Client: The target is FAD assembly factor SdhE from Rhodobacterales.

Target sequence: MMPETSDTRIKRLKMRSMRRGIKEMDIILSAYADNSLAQMSESDITLYDTLLNENDQDLYSWVTGQTVPPEKFTDMLADIAQTFQK

Starting minibinder: SVSFYERKARIFLYIASKLAEDPEDYEKFYKLFEKFEDAVERGDDEEVKKTFEKLEKEFNEVLKSQQ

Folding the sequences together gives this model.
């Protein structure tokens, strides 16, 4: 079985970022993926892949700072939020 | 805290920029955001809360128009 190529993985993650259950998360994750995904390390891409399995209400609550995310996601959620801190 | 309000307000601004169909609606939201930022810079906690509540209300109206 051939491993997923980096290009294919990035395309899949972009699609998953754009197709969320709430519009807020569609927009937030589309912006982050467009800005950052191609520059992420392999370990960060894997962590992002894991993050995308979380439900959208939790993701939104974490990104906005309403609730504290799991420790493994804290740095990544801060990076995502930084997209909007211009 | 103030950093929470500002974090959420900036996310609202970005989402509104993508969802508002009429430039006039986005401009109204942006002007409200400017009042919010002004209050933050002055350290006027009461006005920060007041303008944030208006931002949240206007943001929810933008979301409603998408359904």
């Amino acid at each position: 079985m051939m491993p997923e190529t980096s290009d294919t993985r990035i395309k899949r993650l972009k699609m998953r970022s754009m197709r969320r259950g709430i519009k807020e998360m569609d927009i937030i994750l589309s912006a982050y993926a467009d800005n950052s995904l191609a520059q992420m390390s392999e370990s960060d891409i894997t962590l992002y892949d894991t993050l995308l399995n979380e439900n959208d209400q939790d993701l939104y609550s974490w990104v906005t700072g309403q609730t504290v995310p799991p420790e493994k996601f804290t740095d990544m959620l801060a990076d995502i939020a930084q997209t909007f801190q211009k | 805290s103030v950093s929470f309000y500002e974090r959420k307000a900036r996310i609202f601004l970005y989402i509104a920029s993508k969802l508002a169909e009429d430039p006039e609606d986005y401009e109204k939201f942006y002007k409200l955001f400017e009042k919010f930022e002004d209050a933050v810079e002055r350290g006027d906690d009461e006005e920060v809360k007041k303008t944030f509540e208006k931002l949240e209300k206007e943001f929810n109206e933008v979301l409603k128009s998408q359904q």

Consultant: Every structure and binding outcome here is predicted rather than measured.

Client: Is binding preserved in the L19F/F59M mutant?

Consultant: No, predicted binding is reduced. Binder L19 rests against target K23 and I27, whereas F19 keeps only I27. M59 loses F59's contact with target E24. Either loss could matter, and the starting design remains the current lead.

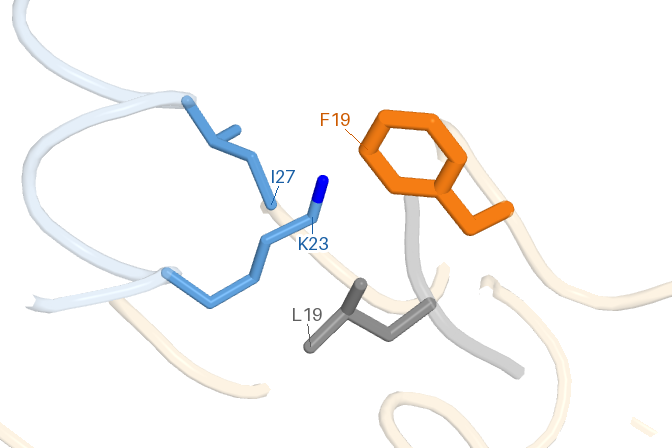
L19F beside target K23 and I27, with the old side chain gray, the new one orange and target residues blue. In every panel, a dashed line is a polar contact in that particular model; only those that persist from model to model count as bonds in the text.

Client: Is F4R/R7K/L19S a stronger or weaker binder than the current lead?

Consultant: A far weaker one, predicted without a reliable pose. Binder R7 normally hydrogen-bonds to the backbone of target W62 and V63, which lysine may not reproduce. The other changes replace hydrophobic packing groups with polar ones.

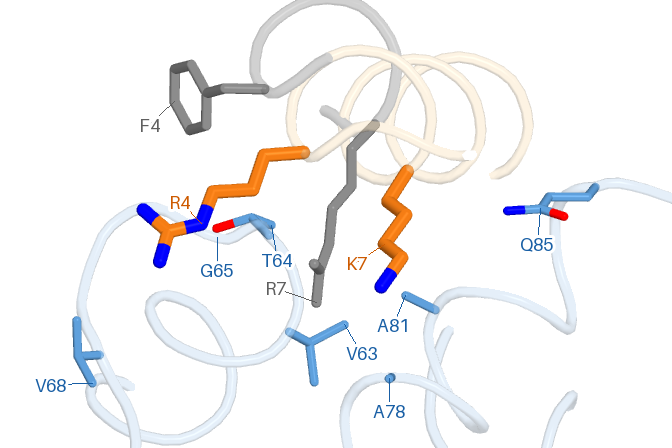
R7K and F4R near target V63, T64 and G65.

Client: Could F4W/R7L/I15S cost the binder some grip?

Consultant: Yes, the predicted grip loosens sharply, leaving placement uncertain. Leucine's side chain cannot make R7's hydrogen bonds, and serine probably covers little of I15's patch on target E24, I27 and I28.

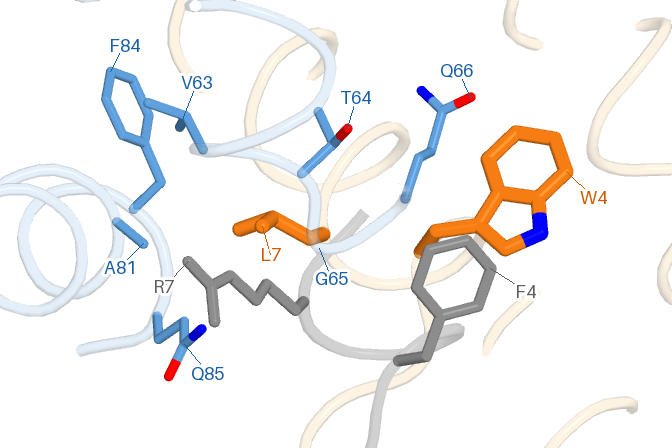
R7L and F4W near target V63, T64 and Q66.

Client: Does I11M/L19D/Q66V improve binding over the current lead?

Consultant: No, predicted binding declines. Binder M11 exchanges I11's contact with target V63 for Y60, while binder V66 only grazes target K23. D19 gains a salt bridge to that lysine, apparently too little to offset the altered packing and R7's lost bond to target W62.

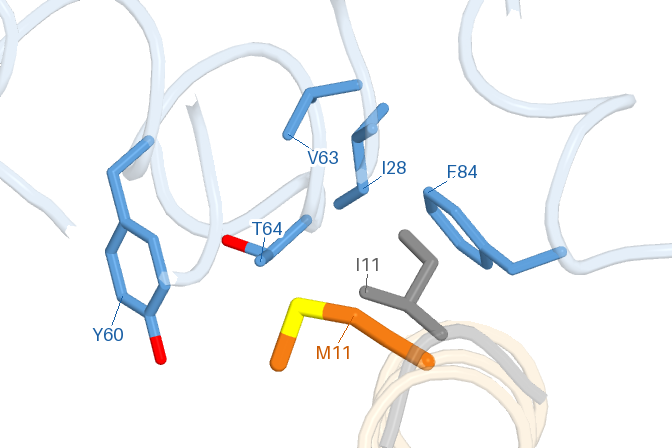
I11M among target I28, Y60, V63, T64 and F84.

Client: Verdict on R10N/K18Q/L19V?

Consultant: Beneficial in the predictions, so it becomes the current lead. Binder R10 lies against target F84 and Q85 and bonds to K86's backbone; the shorter N10 hydrogen-bonds to Q85 instead. Q18 retains contact with target I27, while V19 merely brushes K23 and I27. The new hydrogen bond may help, but the three changes share the credit.

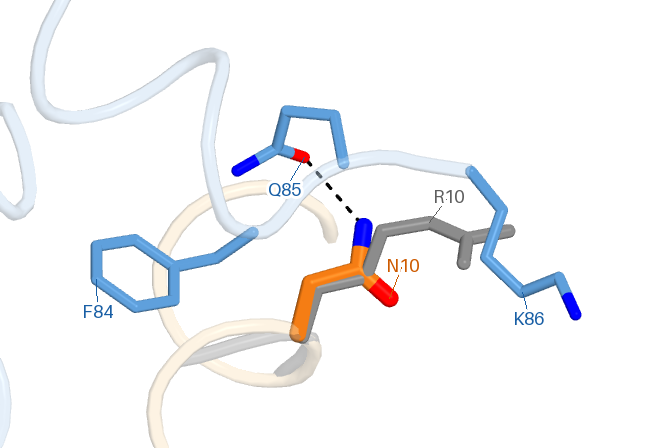
R10N beside target F84, Q85 and K86.

Client: What's the binding outcome of F4Y/Y14M?

Consultant: A large predicted reduction, with no dependable pose. Binder Y14 spans target I27, A31 and F84, a hydrophobic surface that flexible methionine may cover poorly. F4Y also adds a hydroxyl to a ring that meets target G65 and Q66.

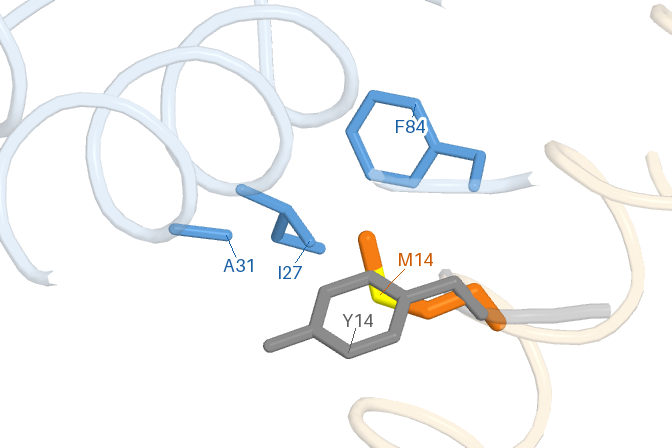
Y14M beside target I27, A31 and F84.

Client: Does F4W/Y14W/I15R preserve binding?

Consultant: No, predicted binding falls steeply, and no convincing pose emerges. Arginine brings charge where binder I15 meets target I27 and I28. Despite nearby target E24, that may be costly, and two tryptophans could crowd the interface.

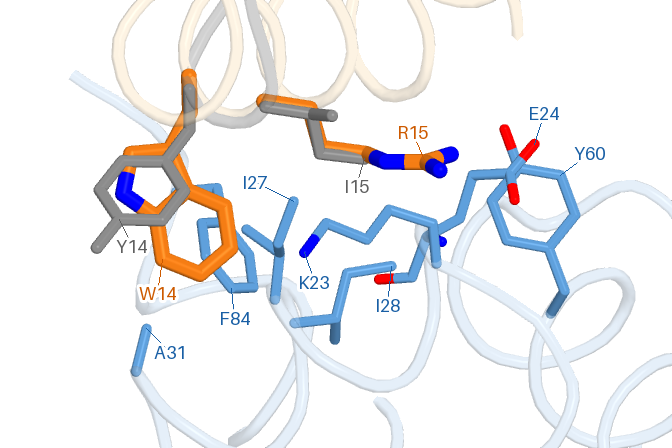
Y14W and I15R laid onto the earlier pose, near target E24, I27, I28 and F84.

Client: Which describes N10D/I11Y/F12N, stronger or weaker?

Consultant: Much weaker in the predictions, with its position unresolved. Tyrosine may be too bulky for I11's place among target I28, T64 and F84. D10 puts charge beside target Q85, and N12 replaces a ring that only skims target Y60.

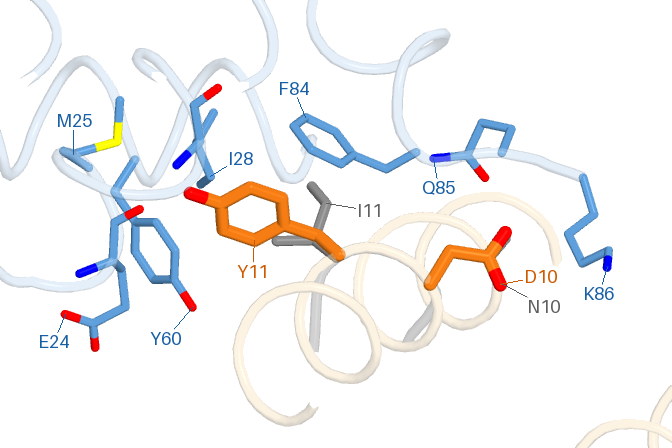
I11Y and N10D laid onto the earlier pose, near target I28, F84 and Q85.

Client: Could F4L/K8P/I15L loosen the grip?

Consultant: Yes, the modelled grip loosens greatly. Binder L4 loses F4's contacts with target G65 and Q66, while P8 and L15 keep their predecessors' partners. Proline lacks a backbone hydrogen-bond donor and may disrupt the binder's first helix, something contacts alone would miss.

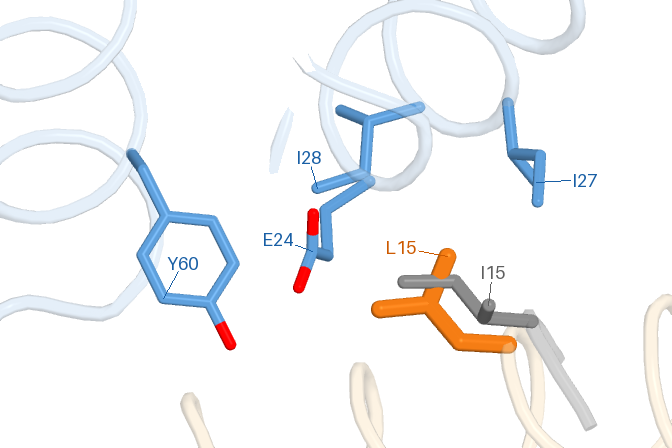
I15L beside target E24, I27 and I28.

Client: Does K8R/Q18M bind better than the current lead?

Consultant: No, computed binding declines. Binder R8 keeps target T64 and adds Q66, and M18 still meets target I27. Elsewhere, binder F59 loses target E24, but the contacts offer no clear explanation.

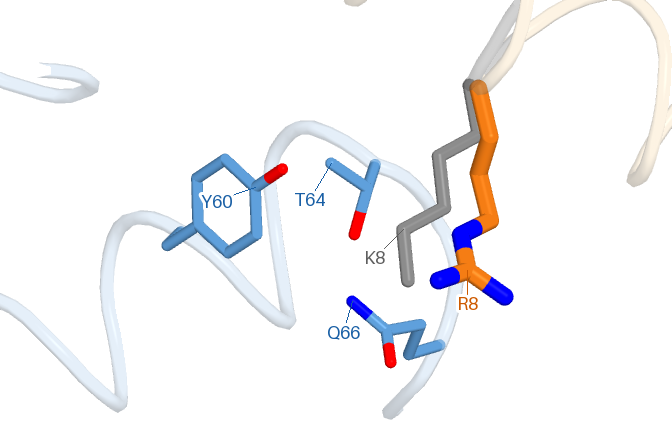
K8R near target Y60, T64 and Q66.

Client: Verdict on E6I/N10Q?

Consultant: Strongly detrimental in the predictions, with no trustworthy pose. Binder E6 hardly reaches target Q85, whereas N10 hydrogen-bonds to it. Glutamine's extra carbon might misplace the amide, though isoleucine at a formerly charged position could also hurt.

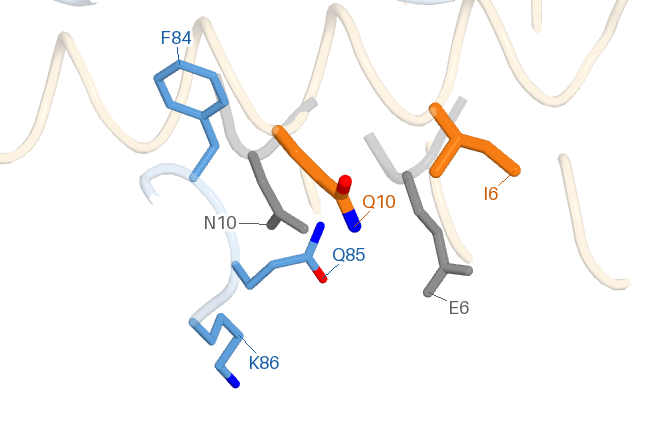
N10Q and E6I near target F84, Q85 and K86.

Client: What happens to binding with R7K/Y14F/F59L?

Consultant: A large predicted drop, without a settled pose. The binder gives up the arginine bonding to the target backbone, Y14's hydroxyl and the ring against target E24. Each change looks conservative, but their separate costs are unknown.

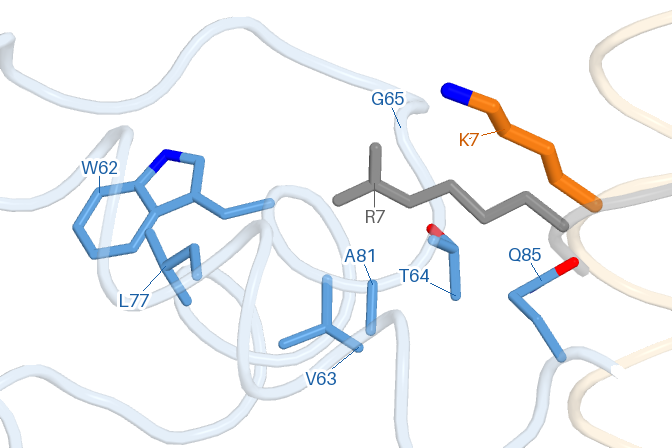
R7K near target W62, V63 and T64.

Client: Is binding preserved with R7V/N10S?

Consultant: No, it's predicted to be greatly reduced. Binder V7 touches only target T64, losing both of R7's backbone hydrogen bonds. S10 meets target F84 but loses N10's bond to Q85. Binder I15, Q18 and L63 also shed contacts, suggesting those polar links help seat the whole binder.

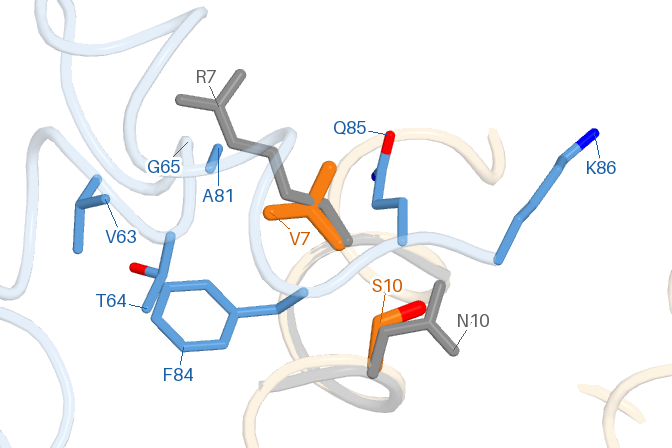
R7V and N10S near target V63, T64, F84 and Q85.

Client: Is A16I/Q66Y a stronger binder or a weaker one?

Consultant: A stronger one by prediction, and it becomes the current lead. Neither binder position steadily touches the target before or after, although binder V19 now settles against target K23. The contacts don't really explain the gain; an indirect effect on the binder's fold is possible.

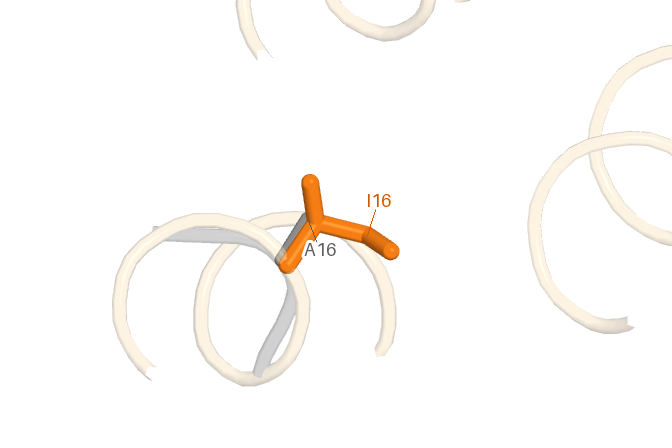
A16I, with no target residue close enough to draw.

Client: Could E6R/R7H/I11P cost some grip?

Consultant: Yes, the expected grip loosens severely, and the pose is uncertain. Proline may distort the helix where I11 meets target I28, V63, T64 and F84. Histidine may also fall short of R7's backbone partners.

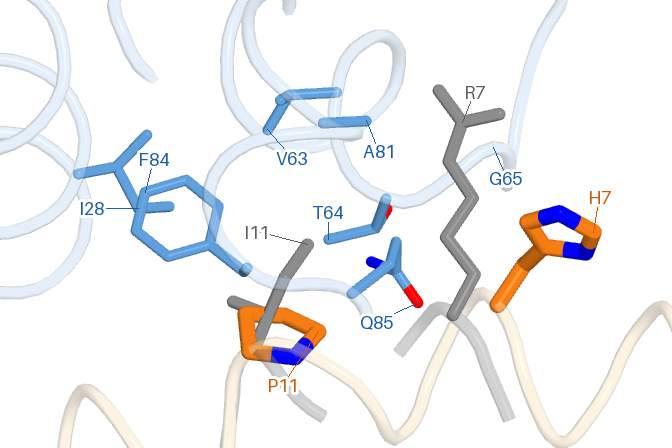
R7H and I11P laid onto the earlier pose, near target I28, V63, T64 and F84.

Client: Does R7Q/K8H/L63M improve on the current lead?

Consultant: Yes, predicted binding improves, and all three changes carry forward. Binder Q7 loses the bond to target W62 but keeps the one to V63's backbone and adds contact with Q85, suggesting a neutral donor suffices. H8 rests on target T64 and Q66, giving up K8's hydrogen bond. M63 keeps target E24 and also reaches K23.

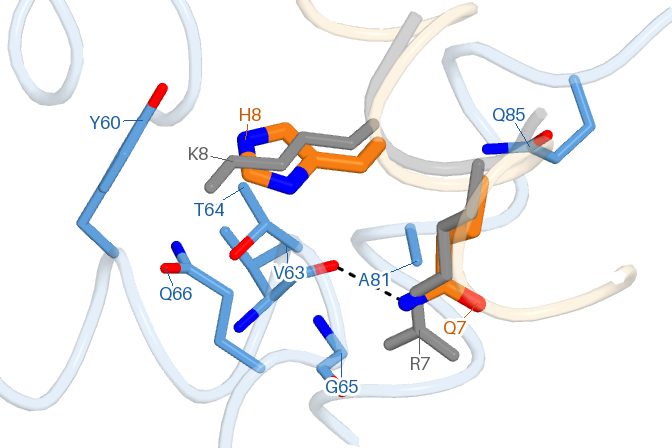
R7Q and K8H near target V63, T64, Q66 and Q85.

Client: Verdict on F4T/F12V/Y14L?

Consultant: Detrimental, as modelled. Binder L14 keeps target F84 but loses I27 and A31, suggesting leucine cannot span that patch. T4 retains target G65 but loses Q66, while V12, like F12, scarcely reaches target Y60.

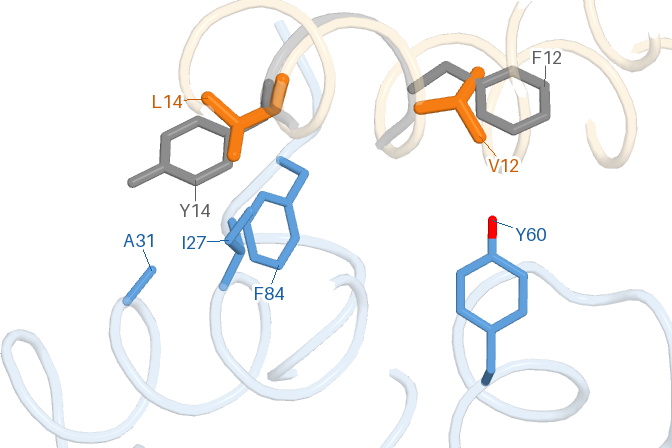
Y14L and F12V near target I27, A31, Y60 and F84.

Client: What's the binding outcome of F4L/Q67P?

Consultant: A predicted improvement, making this the current lead. Binder F4 lies against target G65 and Q66, whereas L4 only grazes T64 and G65. Binder position 67 has no steady contact either way, so the contacts leave the gain unexplained. Since F4L is tolerated here, K8P or I15L probably drove the earlier loss.

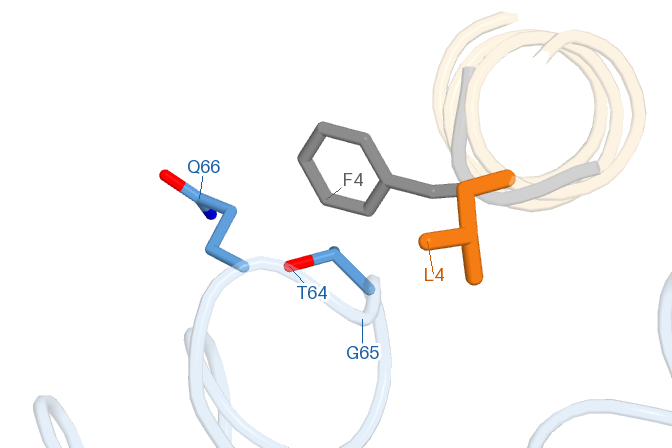
F4L beside target T64, G65 and Q66.

Client: Which design is best overall?

Consultant: This last mutant, predicted to bind far better than the start, with a confidently modelled interface. It carries F4L/R7Q/K8H/R10N/A16I/K18Q/L19V/L63M/Q66Y/Q67P.

Final sequence: SVSLYEQHANIFLYIISQVAEDPEDYEKFYKLFEKFEDAVERGDDEEVKKTFEKLEKEFNEVMKSYP

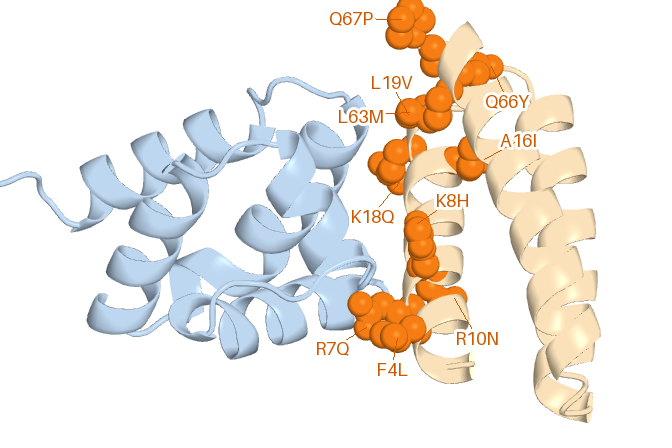
The final complex, with the target pale blue, the binder pale orange and side chains that differ from the start as orange spheres.

Client: What does this target want from a binder?

Consultant: The predictions favor a helix with a hydrophobic center: binder I11 against target I28, V63, T64 and F84; Y14 across target I27, A31 and F84; and I15 on target E24, I27 and I28. Every mutant replacing either branched isoleucine or the broad tyrosine ring fares worse, though always alongside other changes.

Beside that center, they favor neutral amides, with binder Q7 bonding to target V63's backbone and N10 to target Q85. At the edges, binder H8 covers target T64 and Q66, and Q18 meets target I27. Hydrophobic binder residues V19, F59 and M63 cover target K23 and E24 between them, while binder F33 meets target K86. Binder position 4 needs no aromatic ring.

The predictions argue against proline within the first helix, charged or small polar residues in the hydrophobic center, replacing F59, and losing the hydrogen bonds at binder positions 7 and 10.